# Substitutions in a minibinder against a Bacteroidales specificity domain protein

The target was the type I restriction modification DNA specificity domain-containing protein from Bacteroidales.

Target sequence: MKDICQLIDGEKRNGKGICLDAKYLRGKSSATIVEKGKFVYARDNIILVDGENSGEVFTVPQDGYMGSTFKQLWLSSAMWKPYILAFILFYKEELRNSKRGAAIPHLNKELFYNLPIGIPPLAEQQRISERINELSQLLK

Starting binder sequence: ATFLGMLRKQSPMAQAQVSAMFSKLSKQVLAKAIRSGDKRLEKRMSKMFKEDKAFHAVAMIKYAADIRRKAHNQ

Structure prediction before any mutation:
């Protein structure tokens, strides 16, 4: 897992920008403006690392500052991105409920980096991801 | 070439992980269809399970029966 996906910080930046917190990203609040933070770009992927929904992945809809409970995902260009994201989603429960014993859930980074992942050829990653997406659309 | 045929050519780890992902999602979709009474969605899932017959068909039939039994007892 470590060779194809890493948790990184966004770019530290000053200036006005939209706060990309979980409420906004779920459509549950209006955009708010903040003056600094860790900046991410549209189409980047970010993951919640703290709180009840640790392990939830978002695709950034627009440039802005990610909330403090997020890390940015670096994804290897040799991989089909939706395949990696489907894998993270599948292990979300294991990644969220580590044995750290705190009342507040968090992402288990050690488990995240040590997860074994089967890596089929790129074309098959695409086919697998298309079938997973078809099933996921039926949940909507 | 079927999706099942393609998957059986992959490594044992990739085969197991992809099968588990499909099984989990298929169970979630079937549970949603049964809870909402959506007969069209149930029918669509039955058609998809035909392709998955070698991996999941028996497990999905059993899971559907369990969900229906729970819904009836409520």
């Amino acid at each position: 897992m470590k060779d194809i996906c890493q948790l990184i910080d966004g770019e530290k930046r000053n200036g006005k920008g939209i706060c990309l917190d979980a409420k906004y990203l779920r459509g549950k609040s209006s955009a708010t403006i903040v003056e600094k933070g860790k900046f991410v770009y549209a189409r980047d992927n970010i993951i919640l690392v703290d709180g009840e929904n640790s392990g939830e992945v978002f695709t950034v809809p627009q440039d802005g500052y990610m909330g403090s409970t997020f890390k940015q995902l670096w994804l290897s260009s040799a991989m089909w991105k939706p395949y990696i994201l489907a894998f993270i989603l599948f292990y979300k429960e294991e990644l969220r409920n580590s044995k750290r014993g705190a009342a507040i859930p968090h992402l288990n980074k050690e488990l995240f980096y040590n997860l074994p992942i089967g890596i089929p050829p790129l074309a098959e990653q695409q086919r697998i991801s298309e079938r997973i997406n078809e099933l996921s659309q039926l949940l909507k | 070439a079927t999706f099942l045929g393609m998957l059986r050519k992959q490594s044992p780890m990739a085969q197991a992980q992809v099968s588990a992902m499909f099984s989990k999602l298929s169970k979630q979709v079937l549970a949603k269809a049964i809870r909402s009474g959506d007969k069209r969605l149930e029918k669509r899932m039955s058609k998809m399970f035909k392709e998955d017959k070698a991996f999941h068909a028996v497990a999905m039939i059993k899971y559907a029966a369990d969900i229906r039994r729970k819904a009836h007892n409520q």

All structures and effects on binding described here were predicted by computation, and none was measured in an experiment.

## 1. M21E

Replacing M21 in the binder's second helix with glutamate was predicted to impair binding severely. The methionine had rested against target F90 and I132, whereas the mutant could not be placed on the target with any confidence. A likely reason is that a carboxylate is costly to remove from water, and these nonpolar residues offer it nothing in return. The starting design was retained.

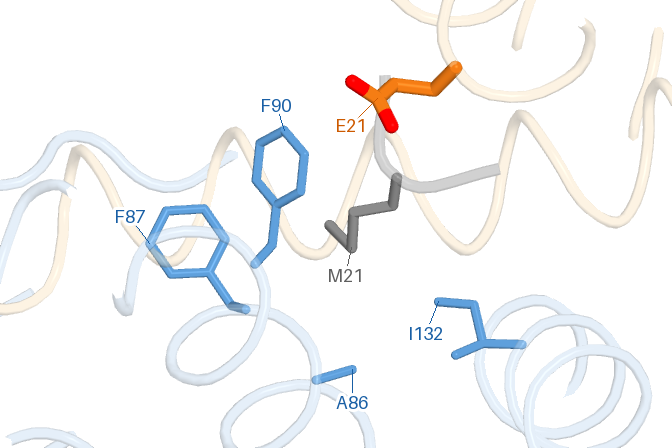
M21E laid onto the earlier design's pose, with the old side chain in gray, the new one in orange and target A86, F87, F90 and I132 in blue. Each close-up shows one of several predicted models, with close polar atoms joined by dashes; the text follows the consensus of the predictions, so the two can differ.

## 2. F22W

F22W, at the next position of helix 2, was predicted to be tolerated but brought no gain, and it was not kept. Phenylalanine had contacted target R131, I132 and L135. Tryptophan held on to R131 and L135 but lost I132, as did binder M21. The larger ring thus reached no additional part of the target.

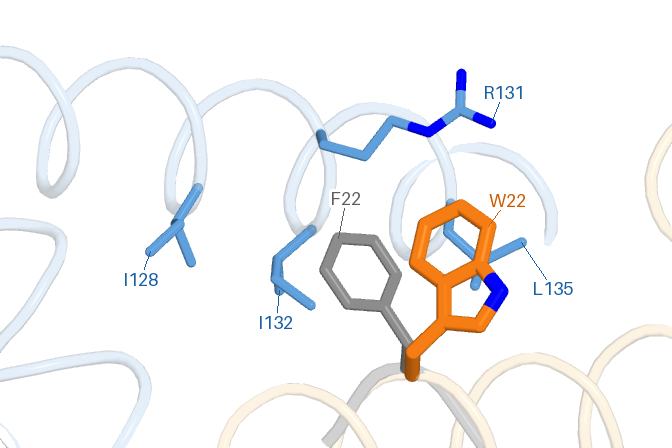
F22W beside target I128, R131, I132 and L135.

## 3. F22I

With F22I, the modelled interface improved, and this mutant became the best design so far. Isoleucine lay against target R131 and L135, giving up the phenylalanine's contact with I132. Tryptophan had the same partners, so the contacts alone do not explain the gain. A compact aliphatic side chain may fit against this target helix more comfortably than a rigid aromatic ring.

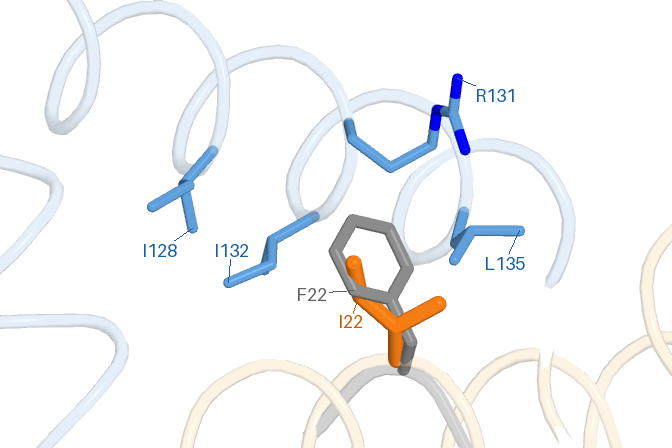
F22I with target I128, R131, I132 and L135.

## 4. A1Y

At the binder's N-terminus, A1Y was computed to be unfavorable and was set aside. The alanine's backbone had formed a hydrogen bond with target R127. Tyrosine leaned against that arginine instead, and binder M6 lost its own contact with R127. The new packing apparently did not repay the interactions it displaced.

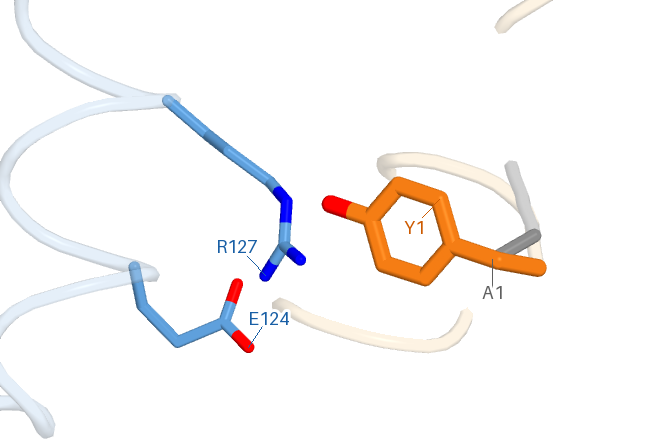
A1Y near target E124 and R127.

## 5. K32L, L41R and R44L

Combining K32L in helix 2 with L41R and R44L in helix 3 left predicted binding essentially unchanged, and none was carried forward. Binder K32 had hydrogen-bonded to the backbone of target L138, L139 and K140, at the end of the chain. Leucine lost those bonds while still touching L139. Meanwhile, binder position 41 traded packing against target L138 for hydrogen bonds to the backbone of L138 and K140, and position 44 went from grazing target E134 to resting on L138. The new arginine may have taken over the lysine's role, so a neutral result could conceal offsetting effects.

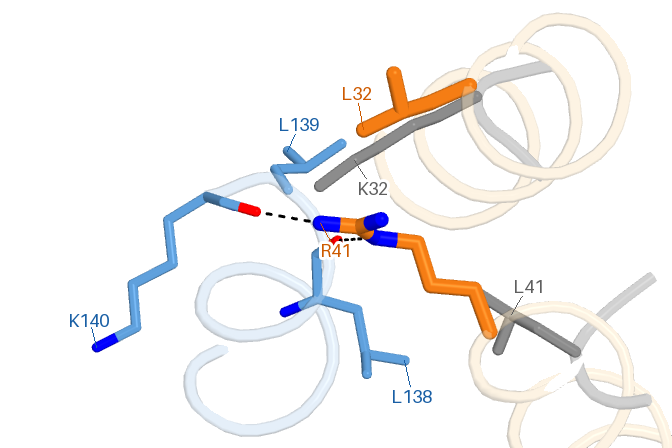
K32L and L41R around target L138, L139 and K140.

## 6. A1Q

The substitution A1Q was predicted to be advantageous and joined F22I in the best design so far. Glutamine only brushed target R127, without the backbone hydrogen bond that alanine had made. Farther away, binder M21 gained a contact with target A86. This might reflect a small shift in how the binder sat, but the local contacts give no clear explanation.

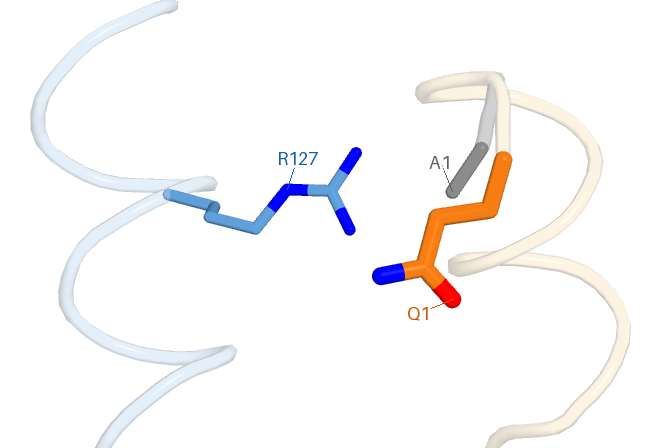
A1Q next to target R127.

## 7. Q10F

The modelled interface deteriorated with Q10F, in the loop between the binder's first two helices, so glutamine stayed. It had made only glancing contact with target P120, P121 and E124, while phenylalanine pressed against P120, E124 and I128. Binder I22 and M48 also gained contacts with target I132 and R131, respectively. However, binder M6 lost target I128, and binder M13 lost target I117 and G118. The ring may have made room for itself at the expense of more useful packing on either side.

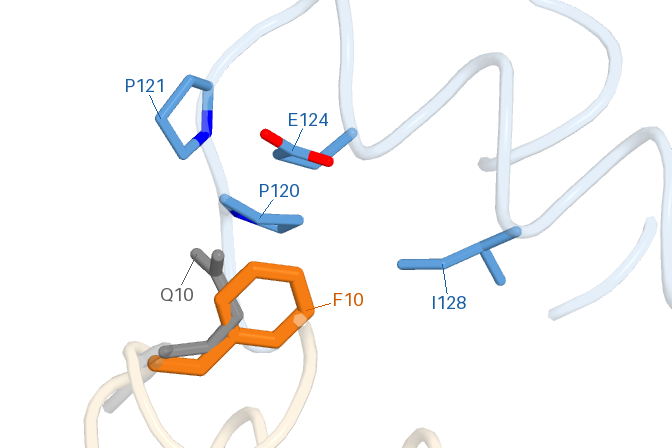
Q10F among target P120, P121, E124 and I128.

## 8. Q1E, A14V and V29I

Together, Q1E at the N-terminus and A14V and V29I in helix 2 were predicted to stabilize the complex greatly. All three entered the best design so far. Where glutamine had scarcely reached target R127, glutamate formed a salt bridge with it and a hydrogen bond through its own backbone. Binder V14 kept alanine's contact with target G118 and added P120. Binder I29 met target L135, L138 and L139, just as valine had.

Some packing was lost, between binder M6, M21 and L41 and target I128, A86 and L138, respectively. Charge pairing and slightly fuller hydrophobic side chains plausibly outweighed this, although the gain cannot be assigned to any one substitution.

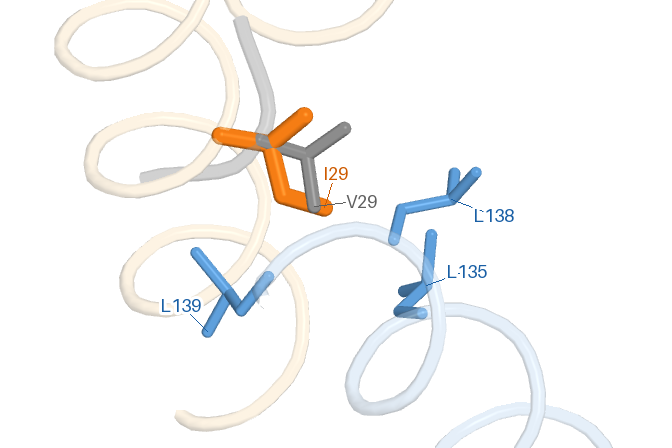
V29I facing target L135, L138 and L139.

## 9. I22M

I22M made no appreciable difference to predicted binding, and isoleucine was retained. In the best design so far, this helix 2 residue sat against target L135. Methionine made light contact with R131, I132 and L135. Both side chains are nonpolar and lack a ring, and broader but looser contact seemed to serve about equally well.

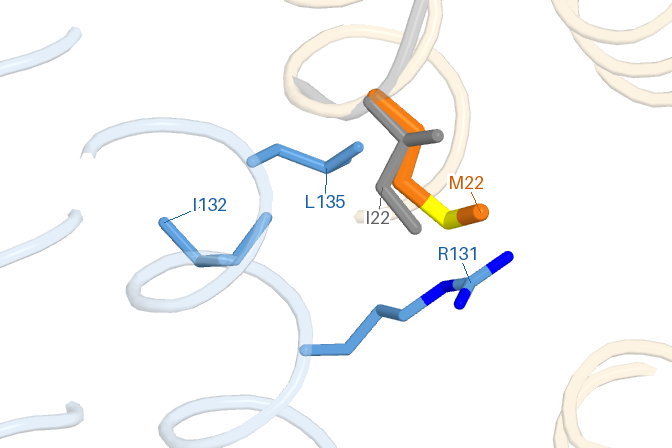
I22M alongside target R131, I132 and L135.

## 10. Q28K

Farther along helix 2, Q28K was predicted to impair binding and was dropped. Glutamine and lysine both lay against target L139, so the contacts do not account for the difference. One possibility is that another positive charge was unwelcome a helical turn away from binder K24 and K32.

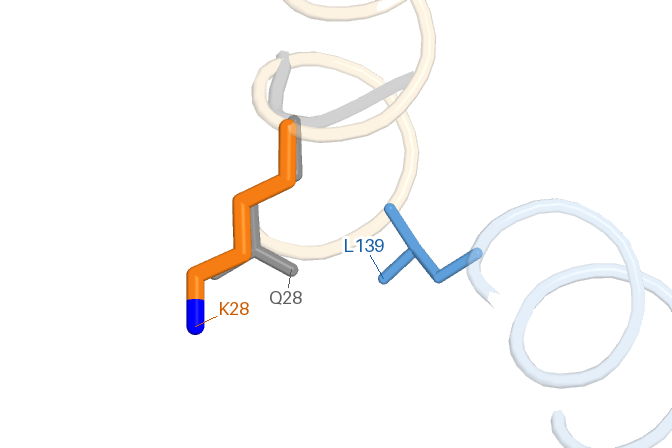
Q28K beside target L139.

## 11. Q10N

Shortening the binder's loop residue through Q10N was computed to be unfavorable, which left the best design so far unchanged. Asparagine replaced glutamine's faint contacts with target P120, P121 and E124 with a hydrogen bond to E124, and binder M6 regained target I128. Yet the salt bridge between binder E1 and target R127 disappeared. That loss may have cost more than the new bond supplied, which is a reason to inspect the whole interface after even a conservative substitution.

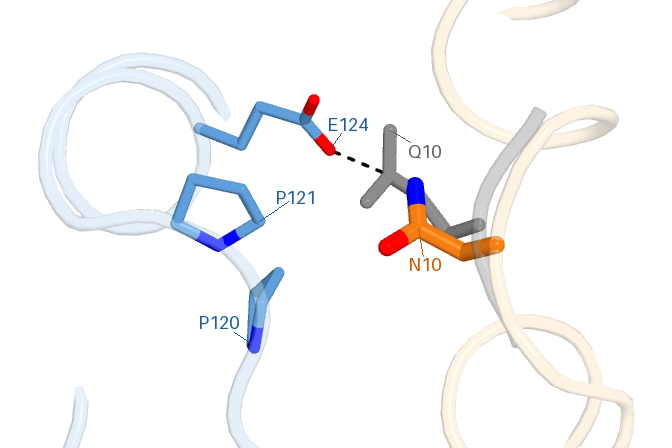
Q10N with target P120, P121 and E124.

## 12. E1A, F3H and L25Y

The mutant carrying E1A, F3H and L25Y was predicted to be highly damaging and was discarded. Alanine at the N-terminus lost the glutamate's bonds to target R127 and found no lasting partner. In helix 1, phenylalanine had covered target I128 and R131, but the more polar histidine merely skimmed R127 and R131. In helix 2, tyrosine kept leucine's contacts with target I132 and L135 and extended to S136 and L139.

Elsewhere, binder L4 picked up target I128 and R131, and binder Q10 settled against target E124. Binder M6 lost its packing with target E124 and R127, as did binder K32 with target L139. These changes suggest that helix 1 was reseated, but the share of each substitution is unknown.

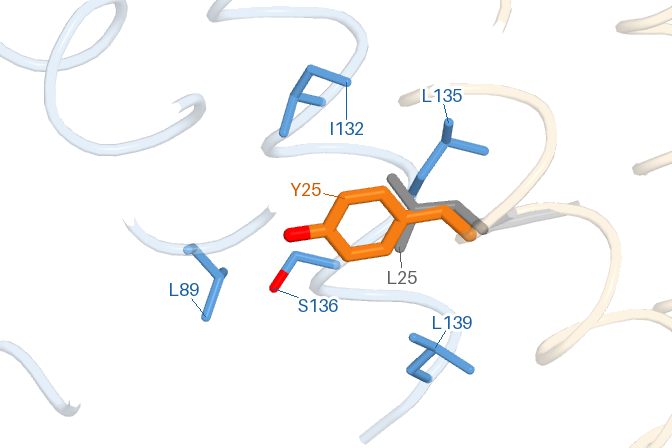
L25Y among target L89, I132, L135, S136 and L139.

## 13. K32I

K32I, late in helix 2, was predicted to destabilize the complex markedly, so lysine remained. Its hydrogen bonds to the backbone of target L138, L139 and K140 vanished, and isoleucine hardly reached L139. New packing of binder M21 with target A86, and of binder L41 and M45 with target L138, did not make up the difference. Backbone oxygens at the end of a helix often lack partners, and lysine probably supplied a donor that isoleucine could not.

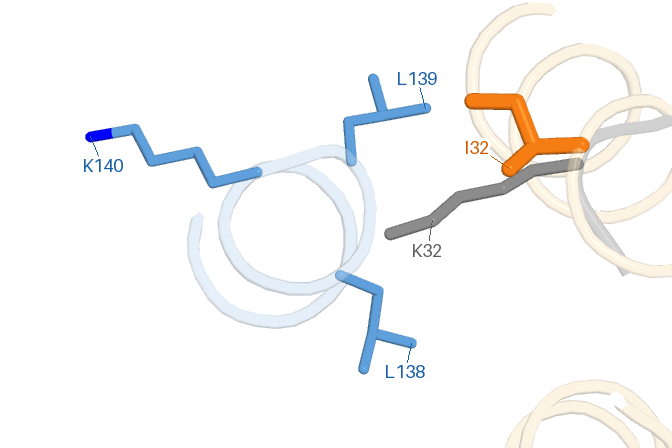
K32I near target L138, L139 and K140.

## 14. I22V

Trimming binder I22 to valine was predicted to be tolerated, with no advantage, and the mutant was not adopted. Both branched side chains sat against target L135, so isoleucine's extra carbon appeared dispensable. Taken with the earlier mutants, this suggests that the position accepted several nonaromatic hydrophobic residues and preferred them to large rings.

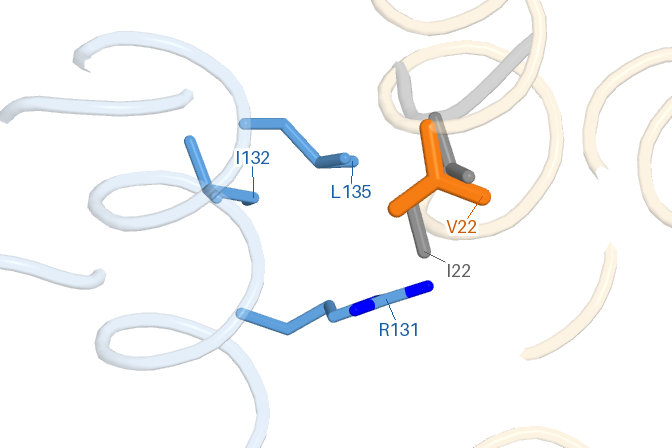
I22V with target R131, I132 and L135.

## 15. K32L

When K32L was made alone, the modelled interface deteriorated sharply, and lysine was again kept. Leucine preserved the packing against target L139 but could not hydrogen-bond to the backbone of L138, L139 or K140. Binder K24 gained a bond to the backbone of target F90, and binder L41 and R44 gained contact with target L138, without rescuing the mutant.

Lysine's charged tip therefore seemed to matter more than its hydrocarbon stem. The same substitution had been tolerated alongside L41R and R44L, which supports the idea that those partners compensated, though that was in an earlier design.

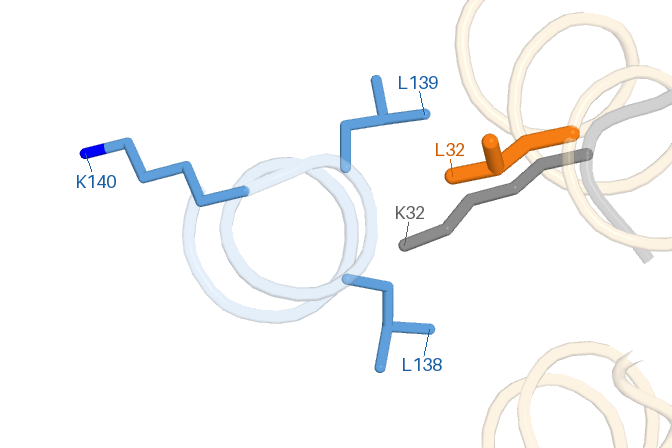
K32L beside target L138, L139 and K140.

## 16. V18W, M21V and Q28L

The helix 2 substitutions V18W, M21V and Q28L were computed to be neutral as a group and were not carried forward. Binder V18 had touched only target I128, whereas tryptophan spread across Y83, A86, F87, I128 and I132 and hydrogen-bonded to Y83. Binder V21 kept methionine's contacts with target F90 and I132 but exchanged F87 for Y91. Binder L28 met target L139, as glutamine had.

Binder Q10 and I22 also gained packing with target E124 and I132, respectively, and the backbone of binder Q17 bonded to target Y91, while binder K24 lost target F90. The large residue may have offset the smaller one nearby, but wider contact brought no predicted benefit overall.

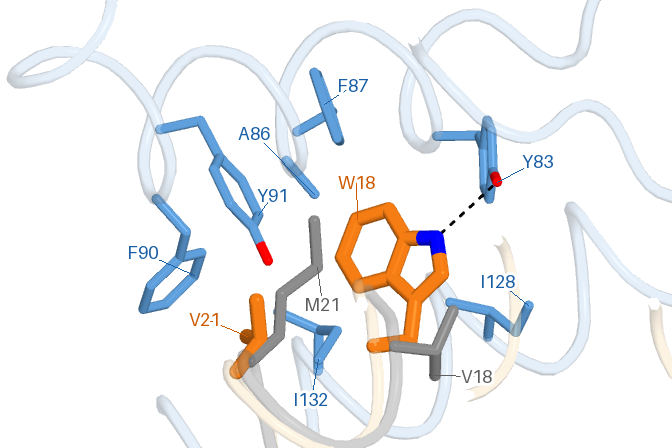
V18W and M21V with target Y83, A86, F87, F90, Y91, I128 and I132.

## The best design overall

Mutant 8 was the best design of the series, differing from the start by A1E, A14V, F22I and V29I. It was predicted to bind far better than the starting design, and its interface was modelled with confidence.

Final binder sequence: ETFLGMLRKQSPMVQAQVSAMISKLSKQILAKAIRSGDKRLEKRMSKMFKEDKAFHAVAMIKYAADIRRKAHNQ

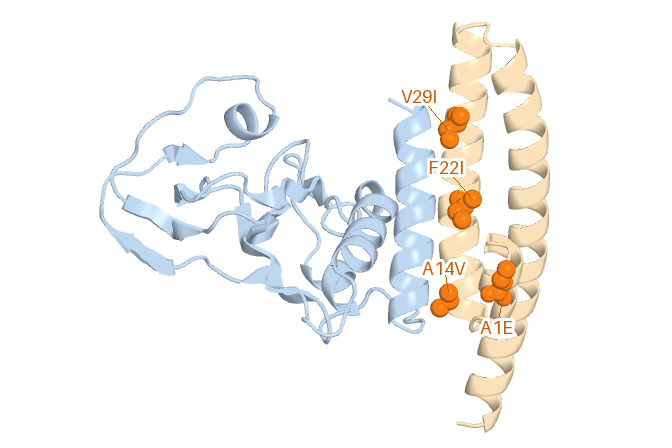
The whole final complex, with the target in pale blue, the binder in pale orange and the side chains that differ from the start as orange spheres.

## What this target wants from a binder

The predictions favored a largely hydrophobic helix 2 with polar anchors around it. Binder V18, A20, M21, I22, L25 and I29 covered the surface formed by target F87, F90, I128, I132, L135, L138 and L139. Position 21 called for a nonpolar side chain, and position 22 did best with isoleucine, valine or methionine. Binder M13 and V14 lay along the target loop from P116 to P120, where binder Q17 hydrogen-bonded to the backbone. From helix 1, F3 and M6 added packing against target E124, R127, I128 and R131.

At one end, the predictions favored a positively charged hydrogen-bond donor, binder K32, for the target's C-terminal backbone. At the other, they favored binder E1 facing target R127, at least in combination with V14 and I29. Glutamine was preferred to the single replacements tried at binder positions 10 and 28.

The binder changes they advised against were glutamate at 21, aromatic rings at 22, tyrosine at 1, phenylalanine or asparagine at 10, lysine at 28, and E1A, F3H and L25Y together. They also strongly disfavored a nonpolar residue at 32 when no other donor reached the end of the target chain.